# Side-chain swaps in a nanobody against a glycerol dehydratase reactivase subunit

The starting design was a nanobody with all three CDR loops set against a helix and the neighbouring strands of its target, a glycerol dehydratase reactivase beta/small subunit family protein from Oscillospiraceae. All structures and binding outcomes here were computed by a model, and none was measured.

Target: MRPVEQERPTIKVFVASGYGRPATLLMLLHGIEEESIPFQVLEEQKGDAVALAWEASHQSRLEVGLGLDHDKLALHFGKLEADHPLFVISARSPEEQVRAIGANAARLVKKLPFKPLERQEEVNR

Starting nanobody: DVQLVESGGGLVQPGGSLRLSCAASGRILYAPEMGWFRQAPGKAREFVVAINIFGGTNDAVSLEGRFTISRDNAKNTVYLQINSLRPEDTAVYYCASETQSGVRLSPENVDEYYWGQGTLVTVSS

Modelled complex:
Amino acid sequence: MRPVEQERPTIKVFVASGYGRPATLLMLLHGIEEESIPFQVLEEQKGDAVALAWEASHQSRLEVGLGLDHDKLALHFGKLEADHPLFVISARSPEEQVRAIGANAARLVKKLPFKPLERQEEVNR
Amino acid sequence: DVQLVESGGGLVQPGGSLRLSCAASGRILYAPEMGWFRQAPGKAREFVVAINIFGGTNDAVSLEGRFTISRDNAKNTVYLQINSLRPEDTAVYYCASETQSGVRLSPENVDEYYWGQGTLVTVSS
């Protein structure tokens, strides 16, 4: 057995402290799992969904991060500016959209086309 | 960082039942896979059963279906129901957790898991 780095490269999923939507998180994780890329879920004390996703992308050796807070779910990539995430959707989005943003994190790693998401939920601010 | 606390062990008669619990806490949320190992006196630690965050299970075949695992994701807790107890089930039962998805709990990778302190189950007439 090779004791390489003790951890494999993973998508990082950062969740705001006190996060109260476990079903939403599980649906997002289902999306990642269906695309077969490993993930790790961590609680963080500071930041909104976009900031969390950005931080997660910089702690991910895969450069892909997801951030979840009470209001929003965000997907980020390590080479993007902090305020320009790839996708942002409402935390109350339909399950298929929640699953899709999770899948898109894995598809970003695999360089596959994204599943469609509602464009008005993207952060263009 | 995950901390695991087992409970529910004790002295029981052959043919009886016990329910063990393992509560996970710490900064890593929603352990992707949790499970149980056991170690009888003078023997190697052996795999019993595991459950992933989505409810999928993997059992050691030699246990003949007497061990049932379940999981409450909201409490980050897994349970082991042990039925039809036999004297040979006497062991310290350990909870184990993996913090990254895509890794099954197995005897081959025990150094990579987080472990509880163990709870003793004694089956005697």
């Amino acid at each position: 057995m090779r004791p390489v780095e003790q951890e494999r490269p993973t998508i990082k999923v950062f969740v705001a402290s006190g996060y109260g939507r476990p079903a939403t998180l599980l649906m997002l994780l289902h999306g990642i799992e269906e695309e077969s890329i490993p993930f790790q879920v961590l609680e963080e004390q500071k930041g909104d969904a976009v900031a969390l996703a950005w931080e997660a992308s910089h702690q991910s050796r895969l450069e892909v991060g997801l951030g979840l807070d009470h209001d929003k779910l965000a997907l980020h990539f390590g080479k993007l500016e902090a305020d320009h995430p790839l996708f942002v959707i409402s935390a109350r989005s339909p399950e298929e959209q929640v699953r899709a943003i999770g899948a898109n994190a894995a598809r970003l790693v695999k360089k596959l086309p994204f599943k469609p998401l509602e464009r008005q939920e993207e952060v263009n601010r | 960082d995950v901390q695991l606390v087992e409970s529910g062990g004790g002295l029981v008669q052959p043919g009886g039942s016990l329910r063990l619990s393992c509560a996970a806490s710490g900064r890593i949320l929603y352990a992707p896979e949790m499970g149980w190992f056991r170690q009888a006196p003078g023997k190697a630690r052996e795999f019993v059963v595991a459950i992933n965050i989505f409810g999928g299970t993997n059992d050691a075949v030699s246990l003949e279906g007497r061990f049932t695992i379940s999981r409450d994701n909201a409490k980050n807790t897994v349970y082991l129901q042990i039925n039809s107890l036999r004297p040979e089930d006497t062991a310290v039962y350990y909870c184990a957790s993996e913090t990254q998805s895509g890794v099954r709990l197995s005897p081959e990778n025990v150094d990579e898991y987080y472990w509880g302190q163990g709870t003793l189950v004694t089956v005697s007439s």

Numbering runs sequentially along each chain, not by an antibody scheme.

In CDR1, Arg27 and Leu29 made backbone hydrogen bonds with target Glu43 and Val41, while Tyr30 rested against target Pro22 and Leu25. CDR2 covered the helix, with Ile53 on target Leu26 and Phe54 on target Leu29, His30 and Glu33. In CDR3, Gln100 and Ser101 hydrogen-bonded to the target backbone at Arg8 and Phe39, respectively.

## The CDR3 loop and the helix under CDR2

The first variant, Gly102Asp in the nanobody, ranked worse than the starting design, which remained the parent (the best design so far). Gly102 had only grazed target Arg8, and with aspartate the model could not place the binder reliably. The loop may have needed glycine's small size or backbone freedom.

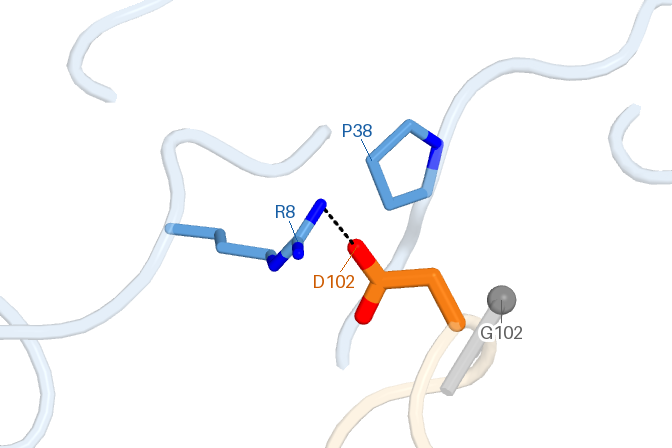
Gly102Asp near target Arg8 and Pro38, with the old residue in gray, the new side chain in orange and target residues in blue. These views use one predicted model apiece and draw its polar contacts as dashes; the discussion ignores those that don't recur across predictions.

With Ile53Trp, computed binding went down sharply. Isoleucine had sat against target Leu26, whereas the tryptophan variant had no dependable pose. The large indole ring probably could not fit between CDR2 and the helix.

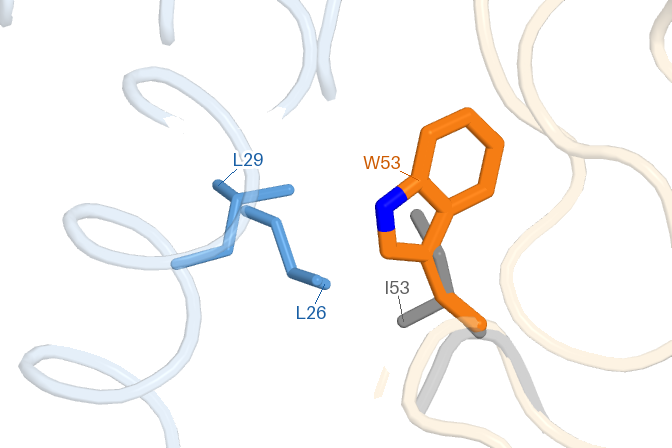
Ile53Trp beside target Leu26 and Leu29.

Phe54Asn together with Ser101Phe ranked far worse and left the docking uncertain. One swap took an aromatic ring off target Leu29, His30 and Glu33, and the other replaced the hydroxyl that bonded to the backbone of target Phe39 with a bulky ring. Either could have accounted for the loss.

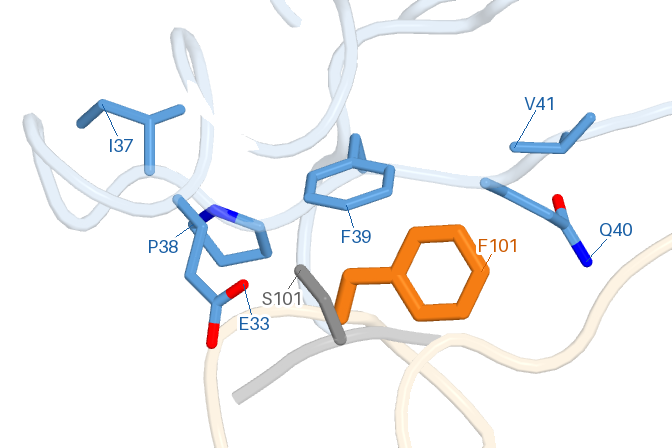
Ser101Phe with target Glu33 and the stretch from Ile37 to Val41.

The pair Gln100Asn and Glu108Ile was expected to hurt. Gln100 had reached the backbone of target Arg8 and leaned on Thr10, while Glu108 had no lasting target contact. Asparagine, one carbon shorter, may have fallen short of that backbone, but the variant's pose was unreliable and the swaps were not tested separately.

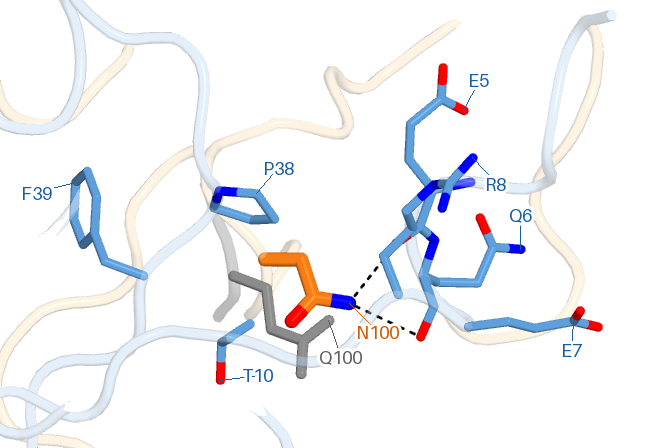
Gln100Asn among target residues including Glu7, Arg8 and Thr10.

Val103Ser left computed binding about where it was, and the parent was kept. Valine and serine both just brushed target Arg8, which suggested that a hydrophobic side chain contributed little at this edge of the interface.

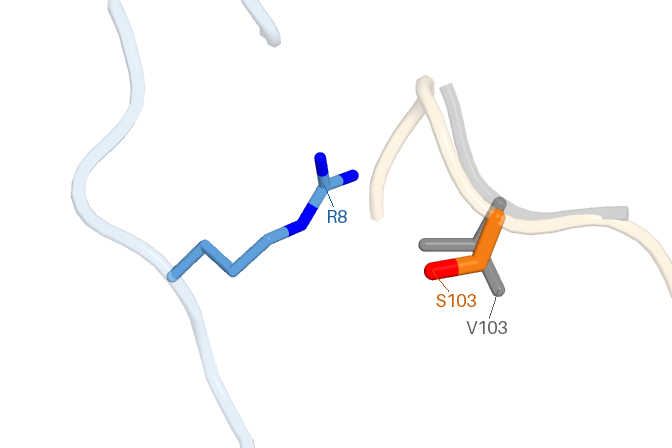
Val103Ser next to target Arg8.

Asn109Ser ranked worse. Neither residue touched the target consistently, so the contacts did not explain the result. An effect on the shape of CDR3 was one possibility.

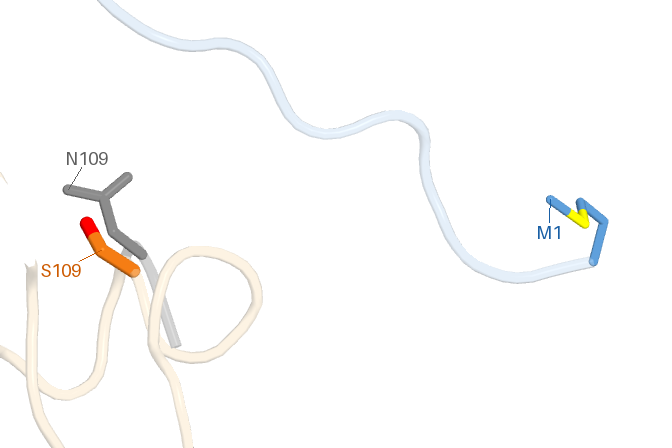
Asn109Ser shown with target Met1.

Ser101Tyr was expected to hurt badly. Serine had nestled against target Phe39 and bonded to its backbone through both main chain and side chain, whereas tyrosine gave no trustworthy placement. Tyrosine also has a hydroxyl, but carries it at the far end of a ring, probably too far out to make the same bond.

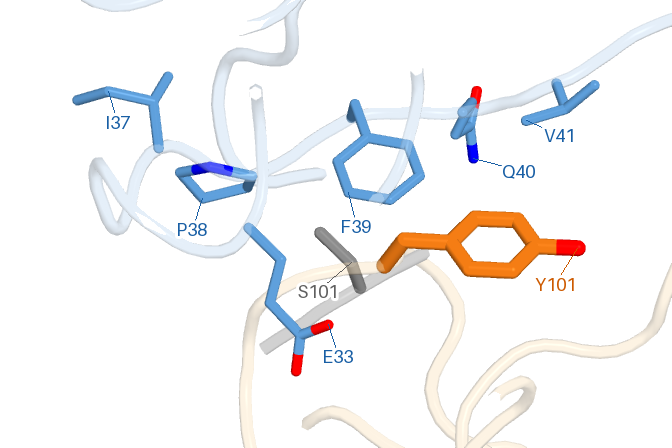
Ser101Tyr with target Glu33, Pro38, Phe39 and their neighbours.

Combining Gly102Ser with Asn109Val sent computed binding far down, and the model did not settle on a pose. In the parent, these positions had offered only glycine's light touch on target Arg8. Disturbance of the loop therefore seemed likelier than loss of a contact, though neither swap could be singled out.

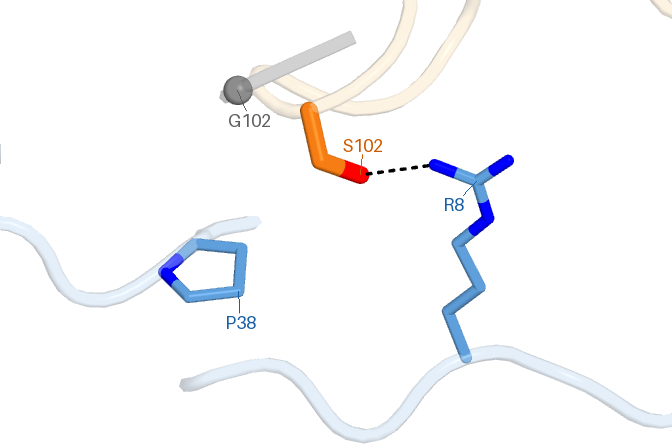
Gly102Ser near target Arg8 and Pro38.

## CDR1 between helix and strand

The nanobody swaps Leu29Ile and Tyr30Met ranked better together, and this variant became the parent. Ile29 kept leucine's contacts with target Val15 and Glu43 and its backbone bond to Val41, and also pressed against Val41. Where tyrosine had covered target Pro22 and Leu25, Met30 lay along target Leu25, Leu26 and Leu29.

Elsewhere, binder Ile53 gained contact with target Leu29, and binder Gln100 lost its bond to target Arg8. A flexible, nonpolar methionine plausibly suited the leucine-rich helix face, but the credit belonged to the pair.

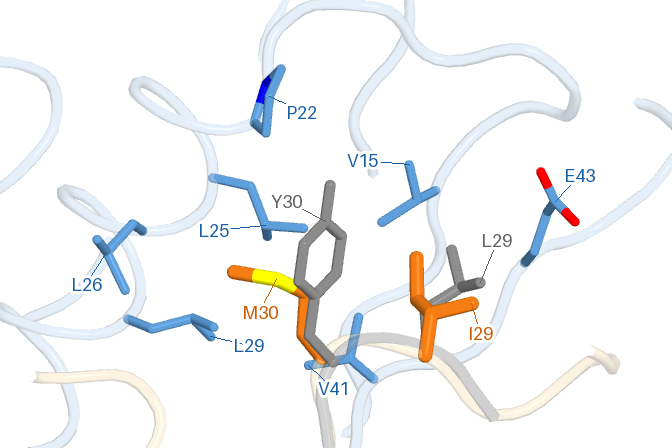
Leu29Ile and Tyr30Met against target Val15, Pro22, Leu25, Leu26, Leu29, Val41 and Glu43.

## CDR3, from its base to the target strand

On the new parent, Ser101Val ranked far worse. Serine's bonds to target Phe39 gave way to a complex the model could not position with confidence. Valine is much smaller than tyrosine, so size alone seemed an incomplete explanation at this position. Neither could put a hydroxyl where serine did.

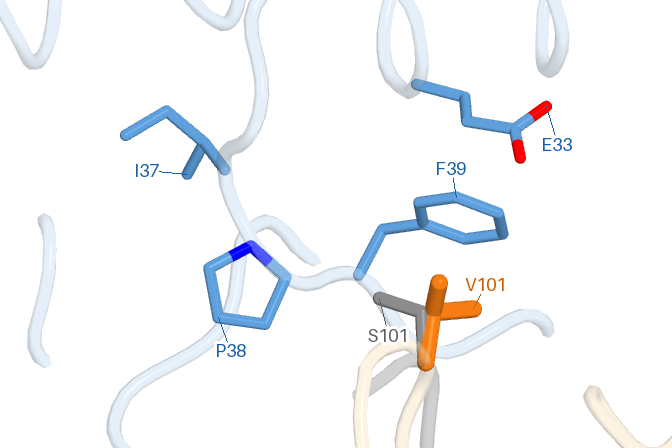
Ser101Val beside target Glu33, Ile37, Pro38 and Phe39.

Computed binding went up with Tyr113Asp, and the swap was carried forward. Neither residue made steady contact with the target, but the pose shifted. Binder Met30 picked up target Pro22, binder Pro32 met target Phe39, and binder Thr99 gained a hydrogen bond to target Gln40. In exchange, binder Ile28 left target Leu42, and binder Ile29 lost both its packing and its backbone bond with target Val41. The benefit appeared indirect, perhaps arising from how the base of CDR3 set the loops on the target.

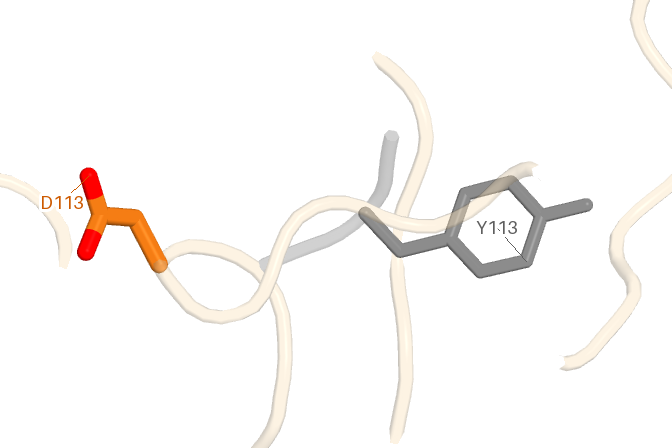
Tyr113Asp, with the old binder laid onto the new pose and no target residue close enough to be drawn.

Gly102Asp, tried again on this parent, ranked far worse. In place of glycine's faint contact, aspartate formed a salt bridge with target Arg8 and lay against Pro38. However, the pose moved. Binder Ile28 and Ile29 recovered their earlier strand contacts, while binder Pro32 left target Phe39 and binder Thr99 lost its bonds to target Gln40 and Val41. The new salt bridge apparently did not repay that rearrangement.

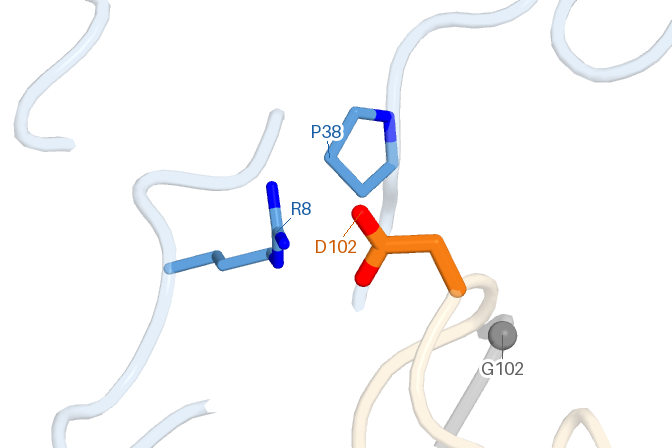
Gly102Asp with target Arg8 and Pro38.

Thr99Val was expected to hurt. Threonine had hydrogen-bonded to target Gln40, paired with the backbone of Val41 and touched Leu42, whereas valine only skimmed target Phe39 and Gln40. Binder Ile28 and Ile29 again regained their strand contacts, but Met30 lost target Pro22 and Pro32 lost target Phe39. Because valine is nearly threonine's shape with a methyl replacing the hydroxyl, the result pointed to that hydroxyl as an anchor.

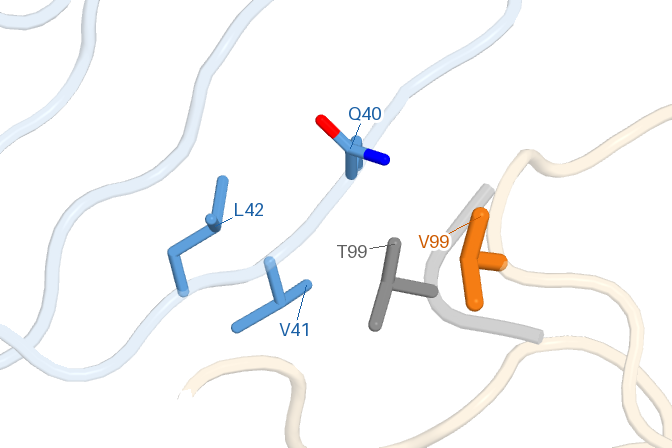
Thr99Val along target Gln40, Val41 and Leu42.

With Gln100Asp and Asn109Pro, computed binding went down steeply, and no reliable pose emerged. Gln100 had lain against target Thr10 and Gln40, while Asn109 had no regular partner on the target. A shorter, charged side chain might have fitted that surface poorly, or proline might have distorted the loop.

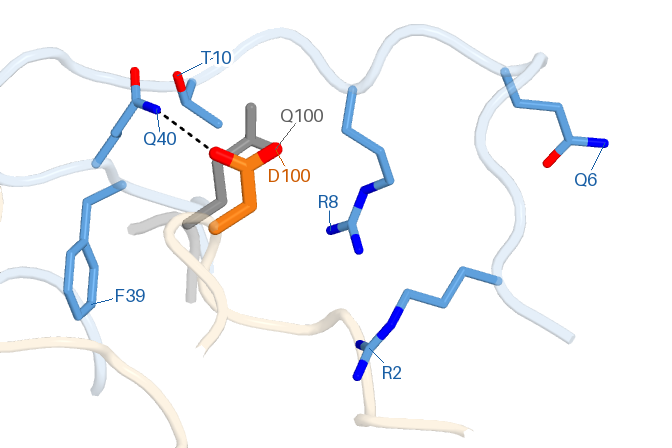
Gln100Asp among target residues including Arg8, Thr10 and Gln40.

Gly26Leu plus Thr99Ser ranked far worse, with the binder's placement left in doubt. Gly26 had been in marginal contact with target Glu43, and Thr99 had held target Gln40 through Leu42. Serine retained a hydroxyl, so the cost could have come from losing threonine's methyl, from forcing leucine into a glycine position, or from both.

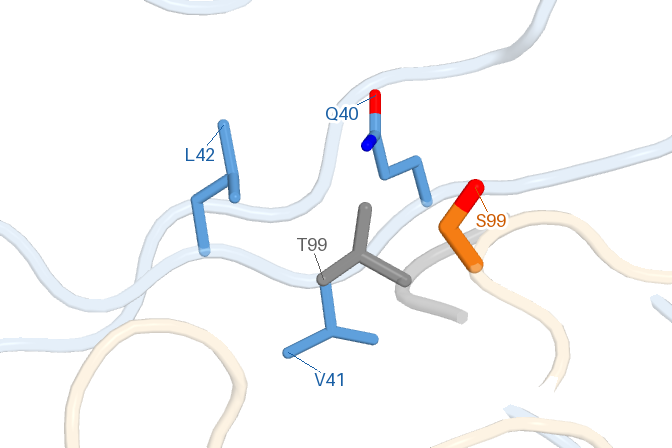
Thr99Ser beside target Gln40, Val41 and Leu42.

## The helix face and the edge near target Arg8

Phe54Val with Ser101Ala was expected to hurt severely, and the model found no convincing way to dock the variant. In the parent, Phe54 had spanned target Leu26, Leu29, His30, Glu33 and Phe39, and Ser101 had bonded to target Arg8 and Phe39. Valine probably covered less of that patch, and alanine lacked the hydroxyl, but their shares of the loss could not be separated.

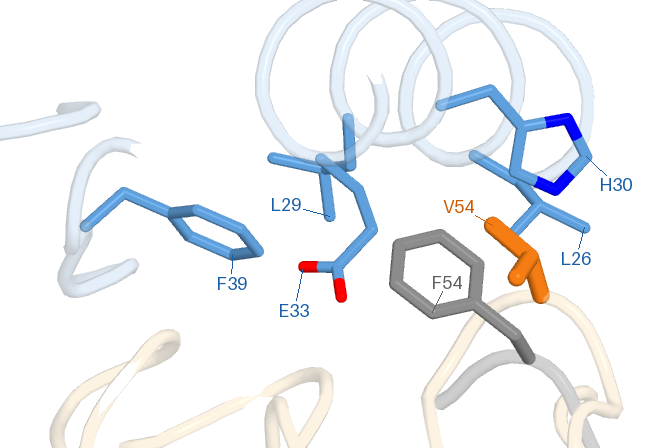
Phe54Val facing target Leu26, Leu29, His30, Glu33 and Phe39.

Ile53Val ranked better and became the parent. By this stage isoleucine had been making only glancing contact with target Leu26 and Leu29, whereas valine settled against target Leu29. Together with the tryptophan result, this suggested that a compact hydrophobic residue seated better on the helix.

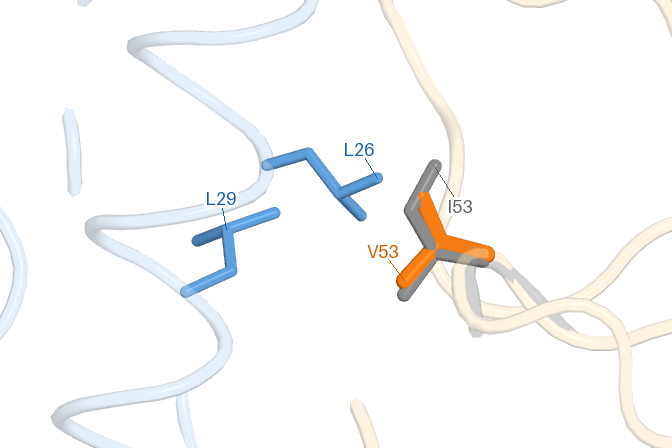
Ile53Val next to target Leu26 and Leu29.

Val103Asp drove computed binding far down. Valine had scarcely reached target Arg8, and aspartate formed a salt bridge with it. Meanwhile binder Glu98 lost its salt bridge to target Arg2, binder Thr99 lost its backbone bond to target Val41, and binder Val53 came off target Leu29. Since serine had been tolerated here on an earlier parent, the charge was the likelier culprit, perhaps pulling CDR3 out of position.

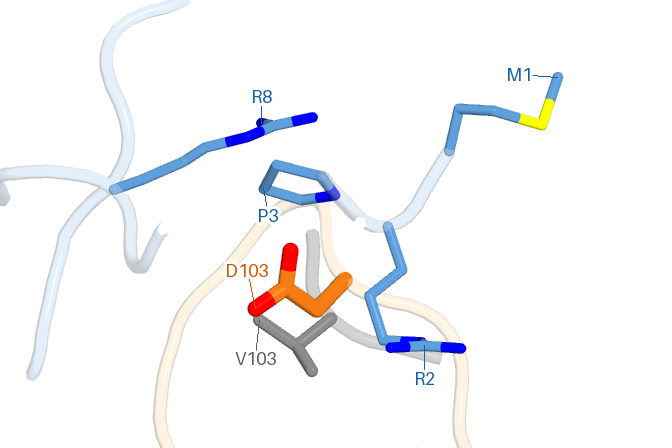
Val103Asp with target Met1, Arg2, Pro3 and Arg8.

## The whole interface

The best design carried Leu29Ile, Tyr30Met, Ile53Val and Tyr113Asp. It ranked far better than the start, and its interface was predicted with confidence.

Final nanobody: DVQLVESGGGLVQPGGSLRLSCAASGRIIMAPEMGWFRQAPGKAREFVVAINVFGGTNDAVSLEGRFTISRDNAKNTVYLQINSLRPEDTAVYYCASETQSGVRLSPENVDEDYWGQGTLVTVSS

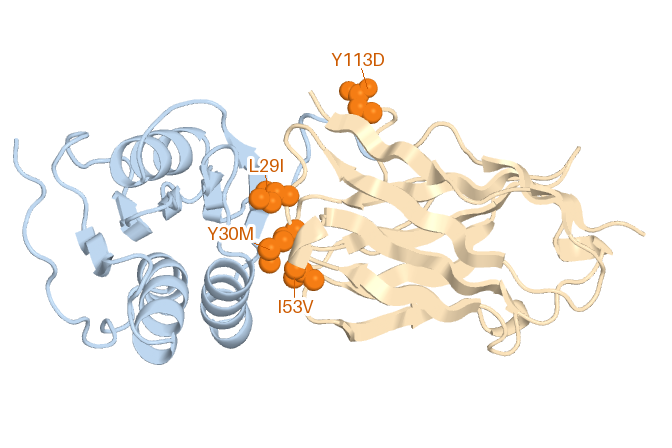
The final complex, with the target in pale blue, the binder in pale orange and the side chains changed from the start as orange spheres.

The predictions favored a binder that hydrogen-bonded along the target strand from Phe39 to Glu43, using the backbones of Arg27, Thr99 and Ser101. Small hydroxyl-bearing side chains suited this strand, with threonine preferred at 99 and serine strongly preferred at 101. Around it, binder Arg27 and Glu98 formed salt bridges with target Glu44 and Arg2, and binder Gln100 bonded to target Glu7, although no variant tested those side chains individually.

On and beside the helix, the predictions favored well-fitted hydrophobic binder residues: isoleucine and methionine as a pair at 29 and 30, and compact valine at 53. Phe54 covered a broad patch and looked worth keeping, though it was only ever changed alongside Ser101. Away from the contacts, aspartate was preferred to tyrosine at 113, and asparagine to serine at 109.

The changes to avoid, by these predictions, were great bulk at 53, replacing Ser101 or Gly102, removing the hydroxyl at 99, and aspartate at 102 or 103, where a modelled salt bridge to target Arg8 came with the loss of Thr99's backbone bond to the strand.